The binder covers a largely nonpolar, helical surface of a bacterial GAF domain-containing protein, where alanine, leucine, valine and phenylalanine side chains are bordered by more polar residues. All structures and binding effects described here come from computation, and none is a laboratory measurement.

Target sequence: MSQAGAAASAAATPEEALWAITHTLPGLLGDREAHLQPGDLKAGEQQQYACGCFIVTPDEQHQVLVAPVNFGPTQRHMKIDITLGHPGTVVASKQPLLLANTDMHKSFVKILETFRAGSAVFAPLMWGSDALGVLICASQARHTFNKTDLAVHVAFSHLAAAQWIAHAGPAYFPYLTGH

Starting minibinder, 74 residues: MRKERLESVEPFFELPGGQDPTEILELIIEVFEEPTEETLEKLRKAMDPDSPNEKIVFESLKEVVKVLREEKDS

Modelled complex:
Amino acid sequence: MSQAGAAASAAATPEEALWAITHTLPGLLGDREAHLQPGDLKAGEQQQYACGCFIVTPDEQHQVLVAPVNFGPTQRHMKIDITLGHPGTVVASKQPLLLANTDMHKSFVKILETFRAGSAVFAPLMWGSDALGVLICASQARHTFNKTDLAVHVAFSHLAAAQWIAHAGPAYFPYLTGH
Amino acid sequence: MRKERLESVEPFFELPGGQDPTEILELIIEVFEEPTEETLEKLRKAMDPDSPNEKIVFESLKEVVKVLREEKDS
């Protein structure tokens, strides 16, 4: 590919800006040795991470998955009901959430198709008083994330909100949903 | 005096790579790898001083680094 092709791609789409974040977070978060602790991985499980961002639709009825890392091959731009599961809870509450061990949470809804998260962090993309969406990082091993990891994740959710707006994310919705 | 209206921020009015998240992310990674006043200052200079969100990012990471240093000392 020529240098002209690289120059033409210098301007990131809103989703590409978020992918820079979601590709970076798994390497910064979590106890790299959580999977070695007794009971943190069950038989047949392999340590892995996933990261992605749900964005609230303009009609506020759904969230759309953007910038997915290690989600199923058809999950990019999937829509969920705005109230579904922990992503829905975070949009409504505008508060971050740490699930240290999903086995202890009866309301846990499996959204990720590549593995069942054993632990996860969620943080709202806050822009002023609005929650634009939810940034999610999940790990197969239980107890991968602690309060410090959540604080880092929250910081990145503020960056994600800023990047979404800076790259005209609201204008991107027709591309995401066909609208 | 020149009047520039900034009610709608045009994402492409700046030079290519203005608020490119890759640059900020590389500086954040540097802070985690070498949590010094020098790496924190480099990150601060790369952030938009008028962005409330980016201010929160910087202050949160500065506090996280402080906590991580204290945990190593205990």

The binder meets this surface with helices 1 and 3. Each round mutates the baseline, the best design so far. Mutated residues always belong to the binder.

## Round 1: positions 11 and 68

With alanine in place of Pro11 and tryptophan in place of Leu68, the binder is predicted to associate less readily than the baseline. Pro11 is a loop residue without steady contact, while Leu68, in helix 3, grazes the target's Thr148. The variant has no reliable pose, so crowding by tryptophan is only a possibility.

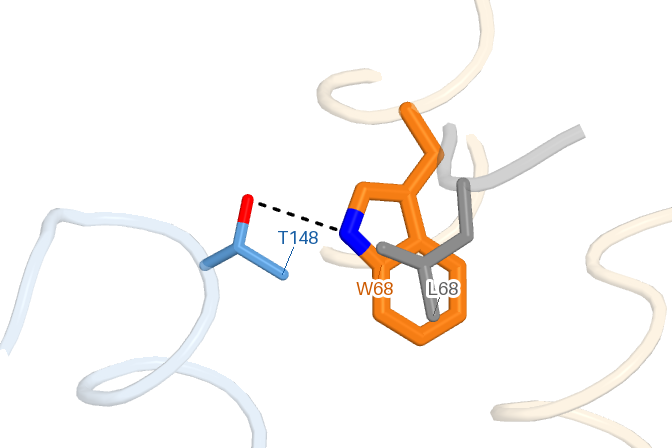
Tryptophan in place of Leu68 near Thr148, with the old side chain gray, the new one orange and target residues blue. Only one of the repeated predictions is pictured each time, with dashes for its possible hydrogen bonds; only those that persist from model to model count as bonds in the text.

## Round 2: positions 12 and 24

Tyrosine in place of both Phe12 and Ile24 is classed as reducing predicted affinity. Phe12 lies in a loop with no stable contact, but Ile24, in helix 1, rests against the target's Leu159. An aromatic ring may fit poorly there, although no dependable pose confirms this.

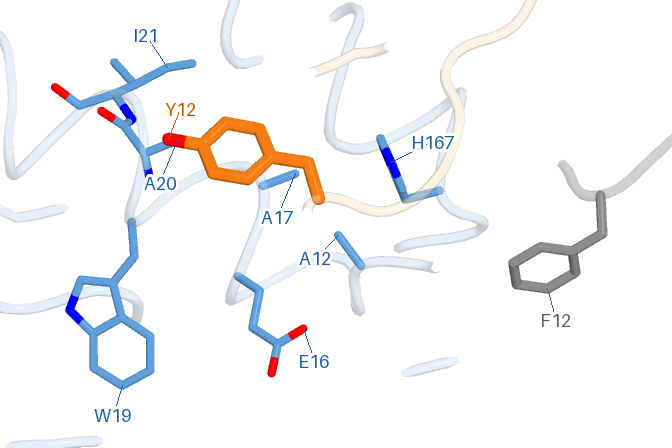
Tyrosine in place of Phe12, overlaid on the baseline pose near the target's Glu16, Trp19 and Ala20.

## Round 3: positions 24 and 71

According to the model, phenylalanine in place of Ile24 with glutamine in place of Glu71 weakens the interface. Glu71, in helix 3, only brushes the target's Thr148, and the variant's placement is uncertain. Both aromatic replacements of Ile24 accompany losses, hinting that bulk matters more than tyrosine's hydroxyl.

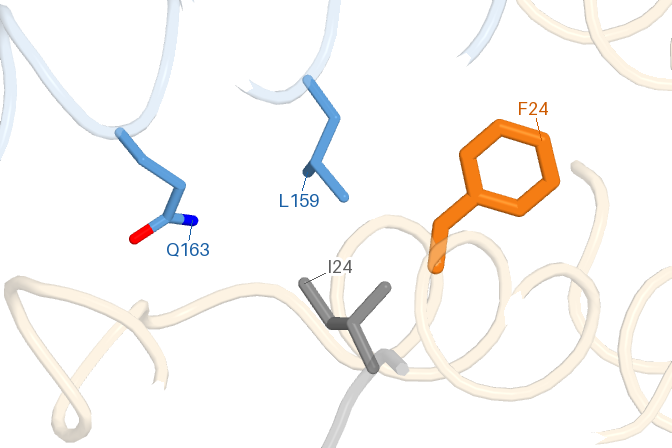
Phenylalanine in place of Ile24, overlaid on the baseline pose beside the target's Leu159 and Gln163.

## Round 4: positions 25 and 56

The binder receives arginine in place of Leu25 and valine in place of Ile56, and predicted binding is impaired. Leu25, in helix 1, lies against the target's Ala20, Ile21 and Phe156, and Ile56, in helix 3, against its His158. No clear pose emerges. Burying a charge is probably costly, though the shorter valine may also contribute.

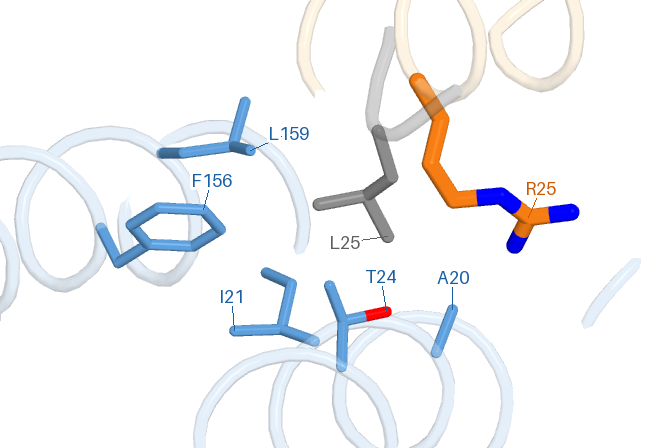
Arginine in place of Leu25, overlaid on the baseline pose among the target's Ala20, Ile21 and Phe156.

## Round 5: positions 29 and 71

Lysine in place of Ile29 and asparagine in place of Glu71 leave the predicted hold neither appreciably tighter nor looser. Lys29, in helix 1, keeps isoleucine's contact with the target's Thr24, perhaps through its hydrocarbon stem, while Asn71 makes no steady contact. As the pose shifts, the binder's Leu15 gains the target's His167 and its Asn53 loses the target's Ala162. Neither mutation is carried forward.

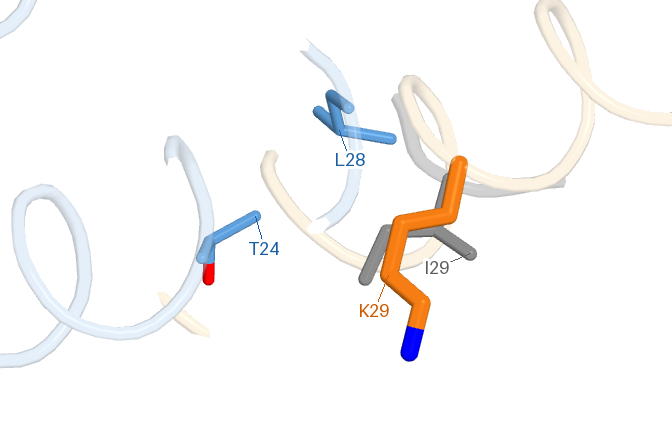
Lysine in place of Ile29 beside the target's Thr24 and Leu28.

## Round 6: positions 32 and 68

Computationally, the binder with tyrosine in place of Phe32 and isoleucine in place of Leu68 compares unfavorably with the baseline. Phe32, in helix 1, sits on the target's Val152, a nonpolar partner that could not satisfy a hydroxyl. Isoleucine also favors helices less than leucine does. Without a credible pose, the cause remains open.

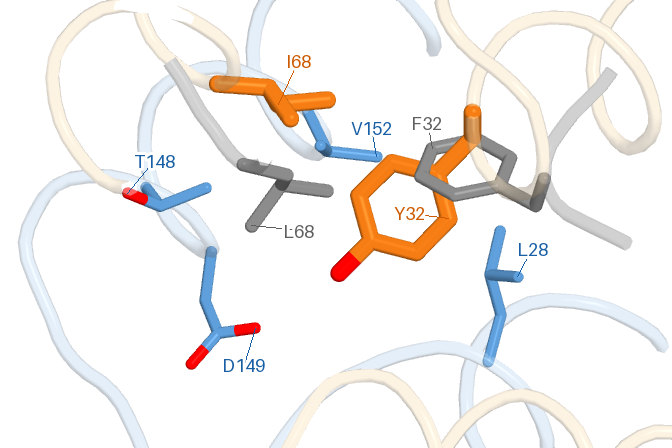
Tyrosine in place of Phe32 and isoleucine in place of Leu68, with the target's Leu28, Thr148, Asp149 and Val152.

## Round 7: positions 12 and 21

A variant with tyrosine in place of Phe12 and arginine in place of Pro21 is expected to associate less readily. Pro21, in helix 1, touches the target's Ala17 and Gln163, and long, charged arginine may not suit that spot. The pose is unresolved, however, and Tyr12 also features in an earlier loss.

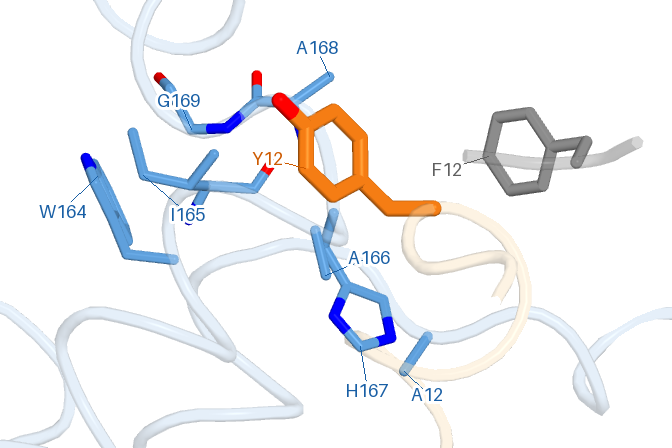
Tyrosine in place of Phe12, overlaid on the baseline pose near the target's Trp164 and His167.

## Round 8: positions 32 and 67

Leucine in place of both Phe32 and Val67 is predicted to be strongly affinity-enhancing. Leu32 keeps the target's Val152 and adds Phe156. In helix 3, Leu67 packs against the target's Thr148, which valine scarcely reaches.

The pose shifts, and the binder's Glu71 now packs against Thr148 and hydrogen-bonds to it, while Pro21, Ile24 and Leu25 lose the target's Ala17, Leu159 and Ile21, respectively. A smaller residue at 32 and a longer one at 67 plausibly seat the helices better, though their contributions cannot be separated. This variant becomes the baseline.

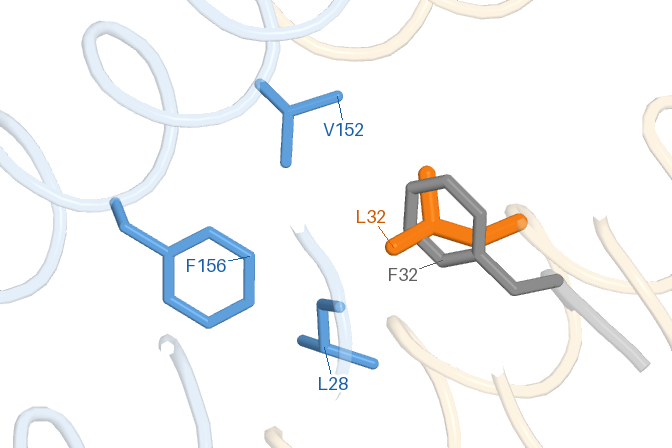
Leucine in place of Phe32 with the target's Leu28, Val152 and Phe156.

## Round 9: positions 25 and 53

The model indicates that asparagine in place of Leu25 with methionine in place of Asn53 greatly weakens the interface. Leu25 covers the target's Ala20 and Phe156. Asn53, in helix 3, lies against the target's Trp127 and hydrogen-bonds to its Met126 backbone, a bond methionine's side chain cannot donate. No trustworthy pose results, and either exchange of polarity could be responsible.

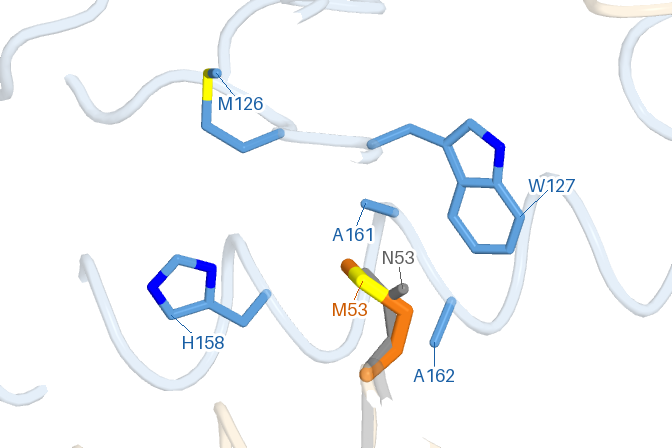
Methionine in place of Asn53 near the target's Met126, Trp127 and His158.

## Round 10: positions 6 and 68

Glycine in place of Leu6 and tyrosine in place of Leu68 impair predicted binding. Glycine gives up the loop's contact with the target's Leu28, whereas Tyr68 retains leucine's contact with Thr148 in a shifted pose. Lost packing or a floppier loop may explain the decline, but tyrosine's bulk is not excluded.

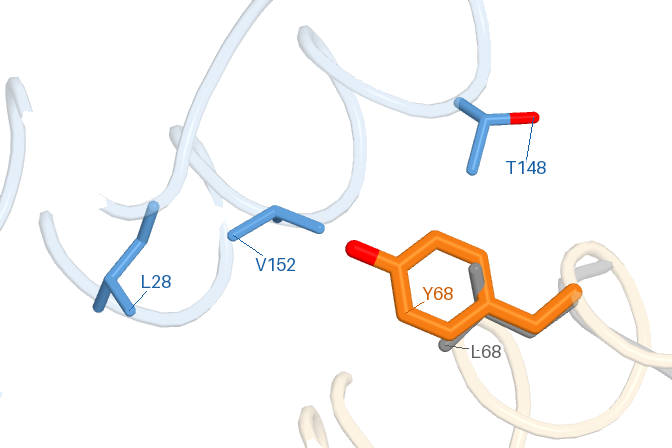
Tyrosine in place of Leu68 with the target's Leu28, Thr148 and Val152.

## Round 11: positions 25 and 68

With glutamate in place of Leu25 and valine in place of Leu68, the computed hold is far looser. The pose is indeterminate, but glutamate would bring a charge to the target's nonpolar Ala20 and Phe156, and valine may fall short of Thr148.

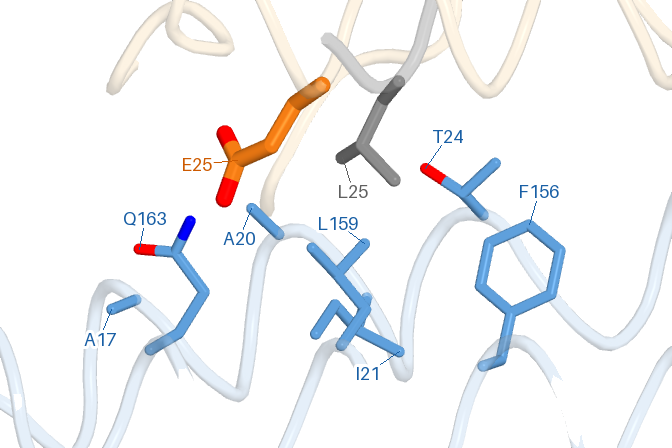
Glutamate in place of Leu25, overlaid on the baseline pose near the target's Ala20, Ile21 and Phe156.

## Round 12: positions 10 and 71

In the calculations, glutamine in place of Glu10 with asparagine in place of Glu71 binds much less favorably. Glu10, in a loop, merely skims the target's Thr24 and Gly27, and the variant cannot be placed reliably. Asn71 is tolerated in round 5, but Glu71 now hydrogen-bonds to Thr148, which the shorter side chain may be unable to reach.

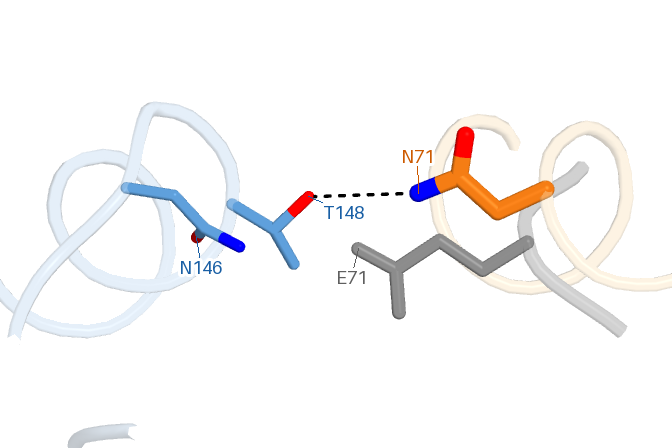
Asparagine in place of Glu71 beside the target's Asn146 and Thr148.

## Round 13: positions 25 and 61

With methionine in place of Leu25 and isoleucine in place of Leu61, the binder is predicted to associate more readily. In a shifted pose, Met25 keeps the target's Ala20 and Phe156 and adds Ile21 and Leu159. Ile61, in helix 3, preserves the contact with Ala155. Flexible, nonpolar methionine seems to fill its site better, although its effect is not isolated. Both mutations enter the baseline.

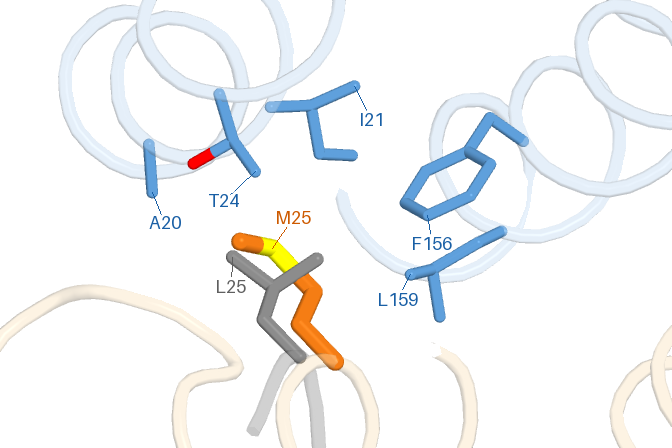
Methionine in place of Leu25 among the target's Ala20, Ile21, Phe156 and Leu159.

## Round 14: positions 11 and 25

Serine in place of Pro11 with arginine in place of Met25 sharply reduces predicted affinity. Pro11 has no lasting contact, whereas Met25 occupies a nonpolar cluster. No convincing pose is found, but every polar or charged residue tried at 25 accompanies a loss, making arginine the likelier cause.

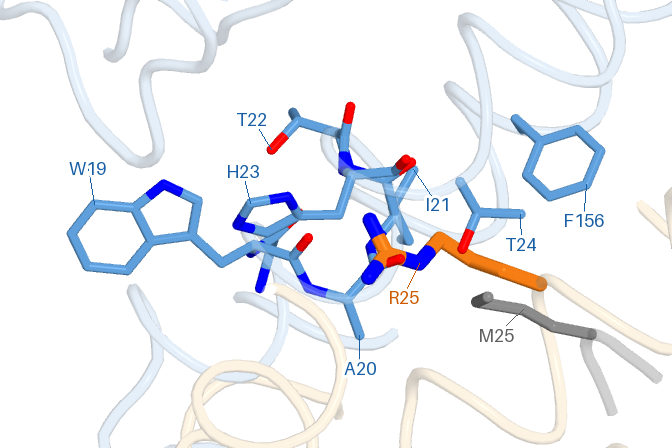
Arginine in place of Met25, overlaid on the baseline pose near the target's Ala20, Ile21 and Phe156.

## Round 15: positions 14 and 16

The model finds that phenylalanine in place of Glu14 and isoleucine in place of Pro16 leave the interface about as strong. The pose shifts, but neither loop position engages the target before or after, so the added nonpolar surface apparently finds no partner. The baseline stands.

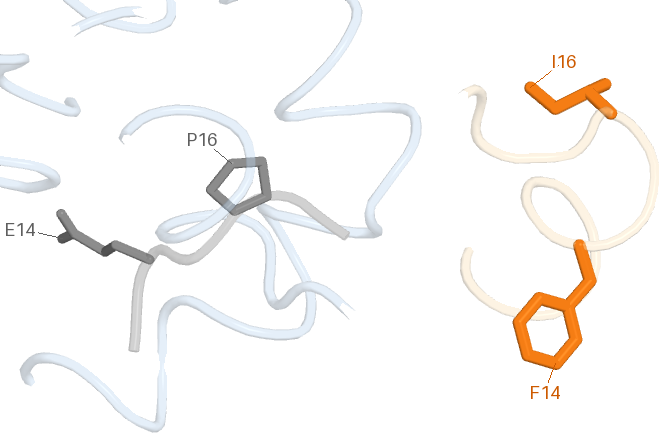
Phenylalanine in place of Glu14 and isoleucine in place of Pro16, with the old binder overlaid on the new pose and no target residue close enough to draw.

## Round 16: positions 7 and 11

Proline in place of Glu7 and methionine in place of Pro11 have essentially no net effect on predicted binding. Both loop positions remain without steady contact, and the shifted pose separates the binder's Pro21 from the target's Gln163 at no evident cost. The mutations are not retained.

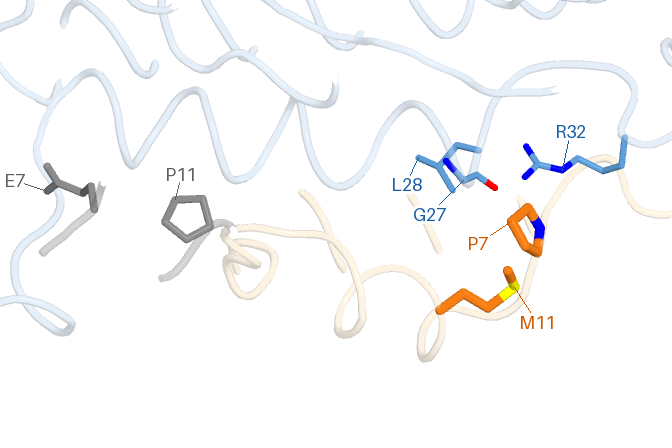
Proline in place of Glu7 and methionine in place of Pro11, with the old binder overlaid on the new pose near the target's Gly27, Leu28 and Arg32.

## Round 17: positions 28 and 60

Methionine in place of Ile28 and alanine in place of Ser60 tighten the predicted hold. In helix 1, Ile28 touches the target's Phe156, while Met28 also reaches Ala155 and Leu159 as the pose shifts. In helix 3, Ala60 keeps serine's contact with Ala155. Broader packing and removal of a hydroxyl from a nonpolar site may both help. Both mutations are kept.

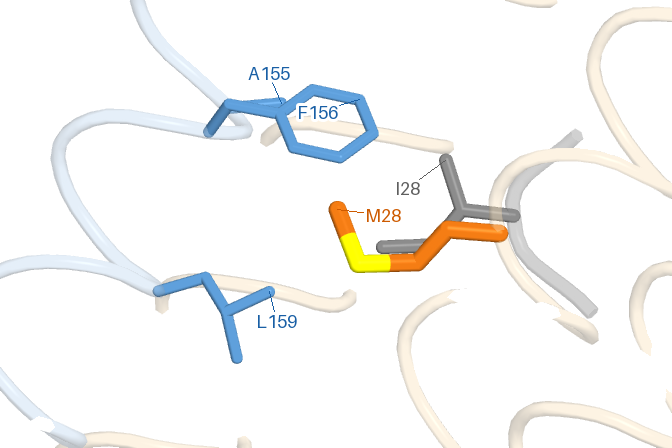
Methionine in place of Ile28 against the target's Ala155, Phe156 and Leu159.

## What the target favors

The round 17 design is the best overall, with a confidently modelled interface and far better predicted binding than the start. It carries Met25, Met28, Leu32, Ala60, Ile61 and Leu67.

Final sequence: MRKERLESVEPFFELPGGQDPTEIMELMIEVLEEPTEETLEKLRKAMDPDSPNEKIVFEAIKEVVKLLREEKDS

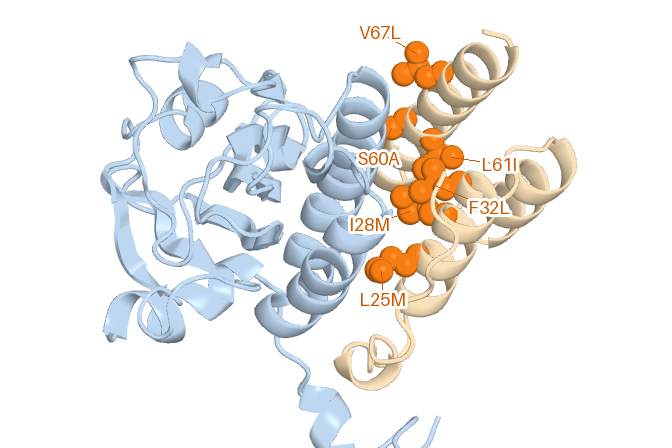
The final complex, with the target pale blue, the binder pale orange and side chains that differ from the start as orange spheres.

The predictions favor a core of aliphatic side chains. In helix 1, methionines at 25 and 28 share the target's Phe156 and Leu159, with Met25 extending to Ala20, Ile21 and Thr24, and Leu32 covers Val152. From helix 3, Ile56 and Val57 meet the target's His158, small Ala60 and Ile61 meet Ala155, Val64 meets Ala151 and Val152, and leucines at 67 and 68 meet Thr148.

Polar residues suit the edges. The binder's Glu71 hydrogen-bonds to Asn146 and Thr148, Asn53 lies against Trp127, and Arg2 forms a salt bridge with Asp149 and a hydrogen bond to the Leu28 backbone.

The predictions argue most consistently against polarity or charge at binder position 25. More tentatively, since every mutation comes in a pair, they disfavor aromatic rings at 24 and 32, replacing Leu68, and shortening Glu71 once it bonds to the target. Mutations in loop positions that do not touch the target bring no predicted gain.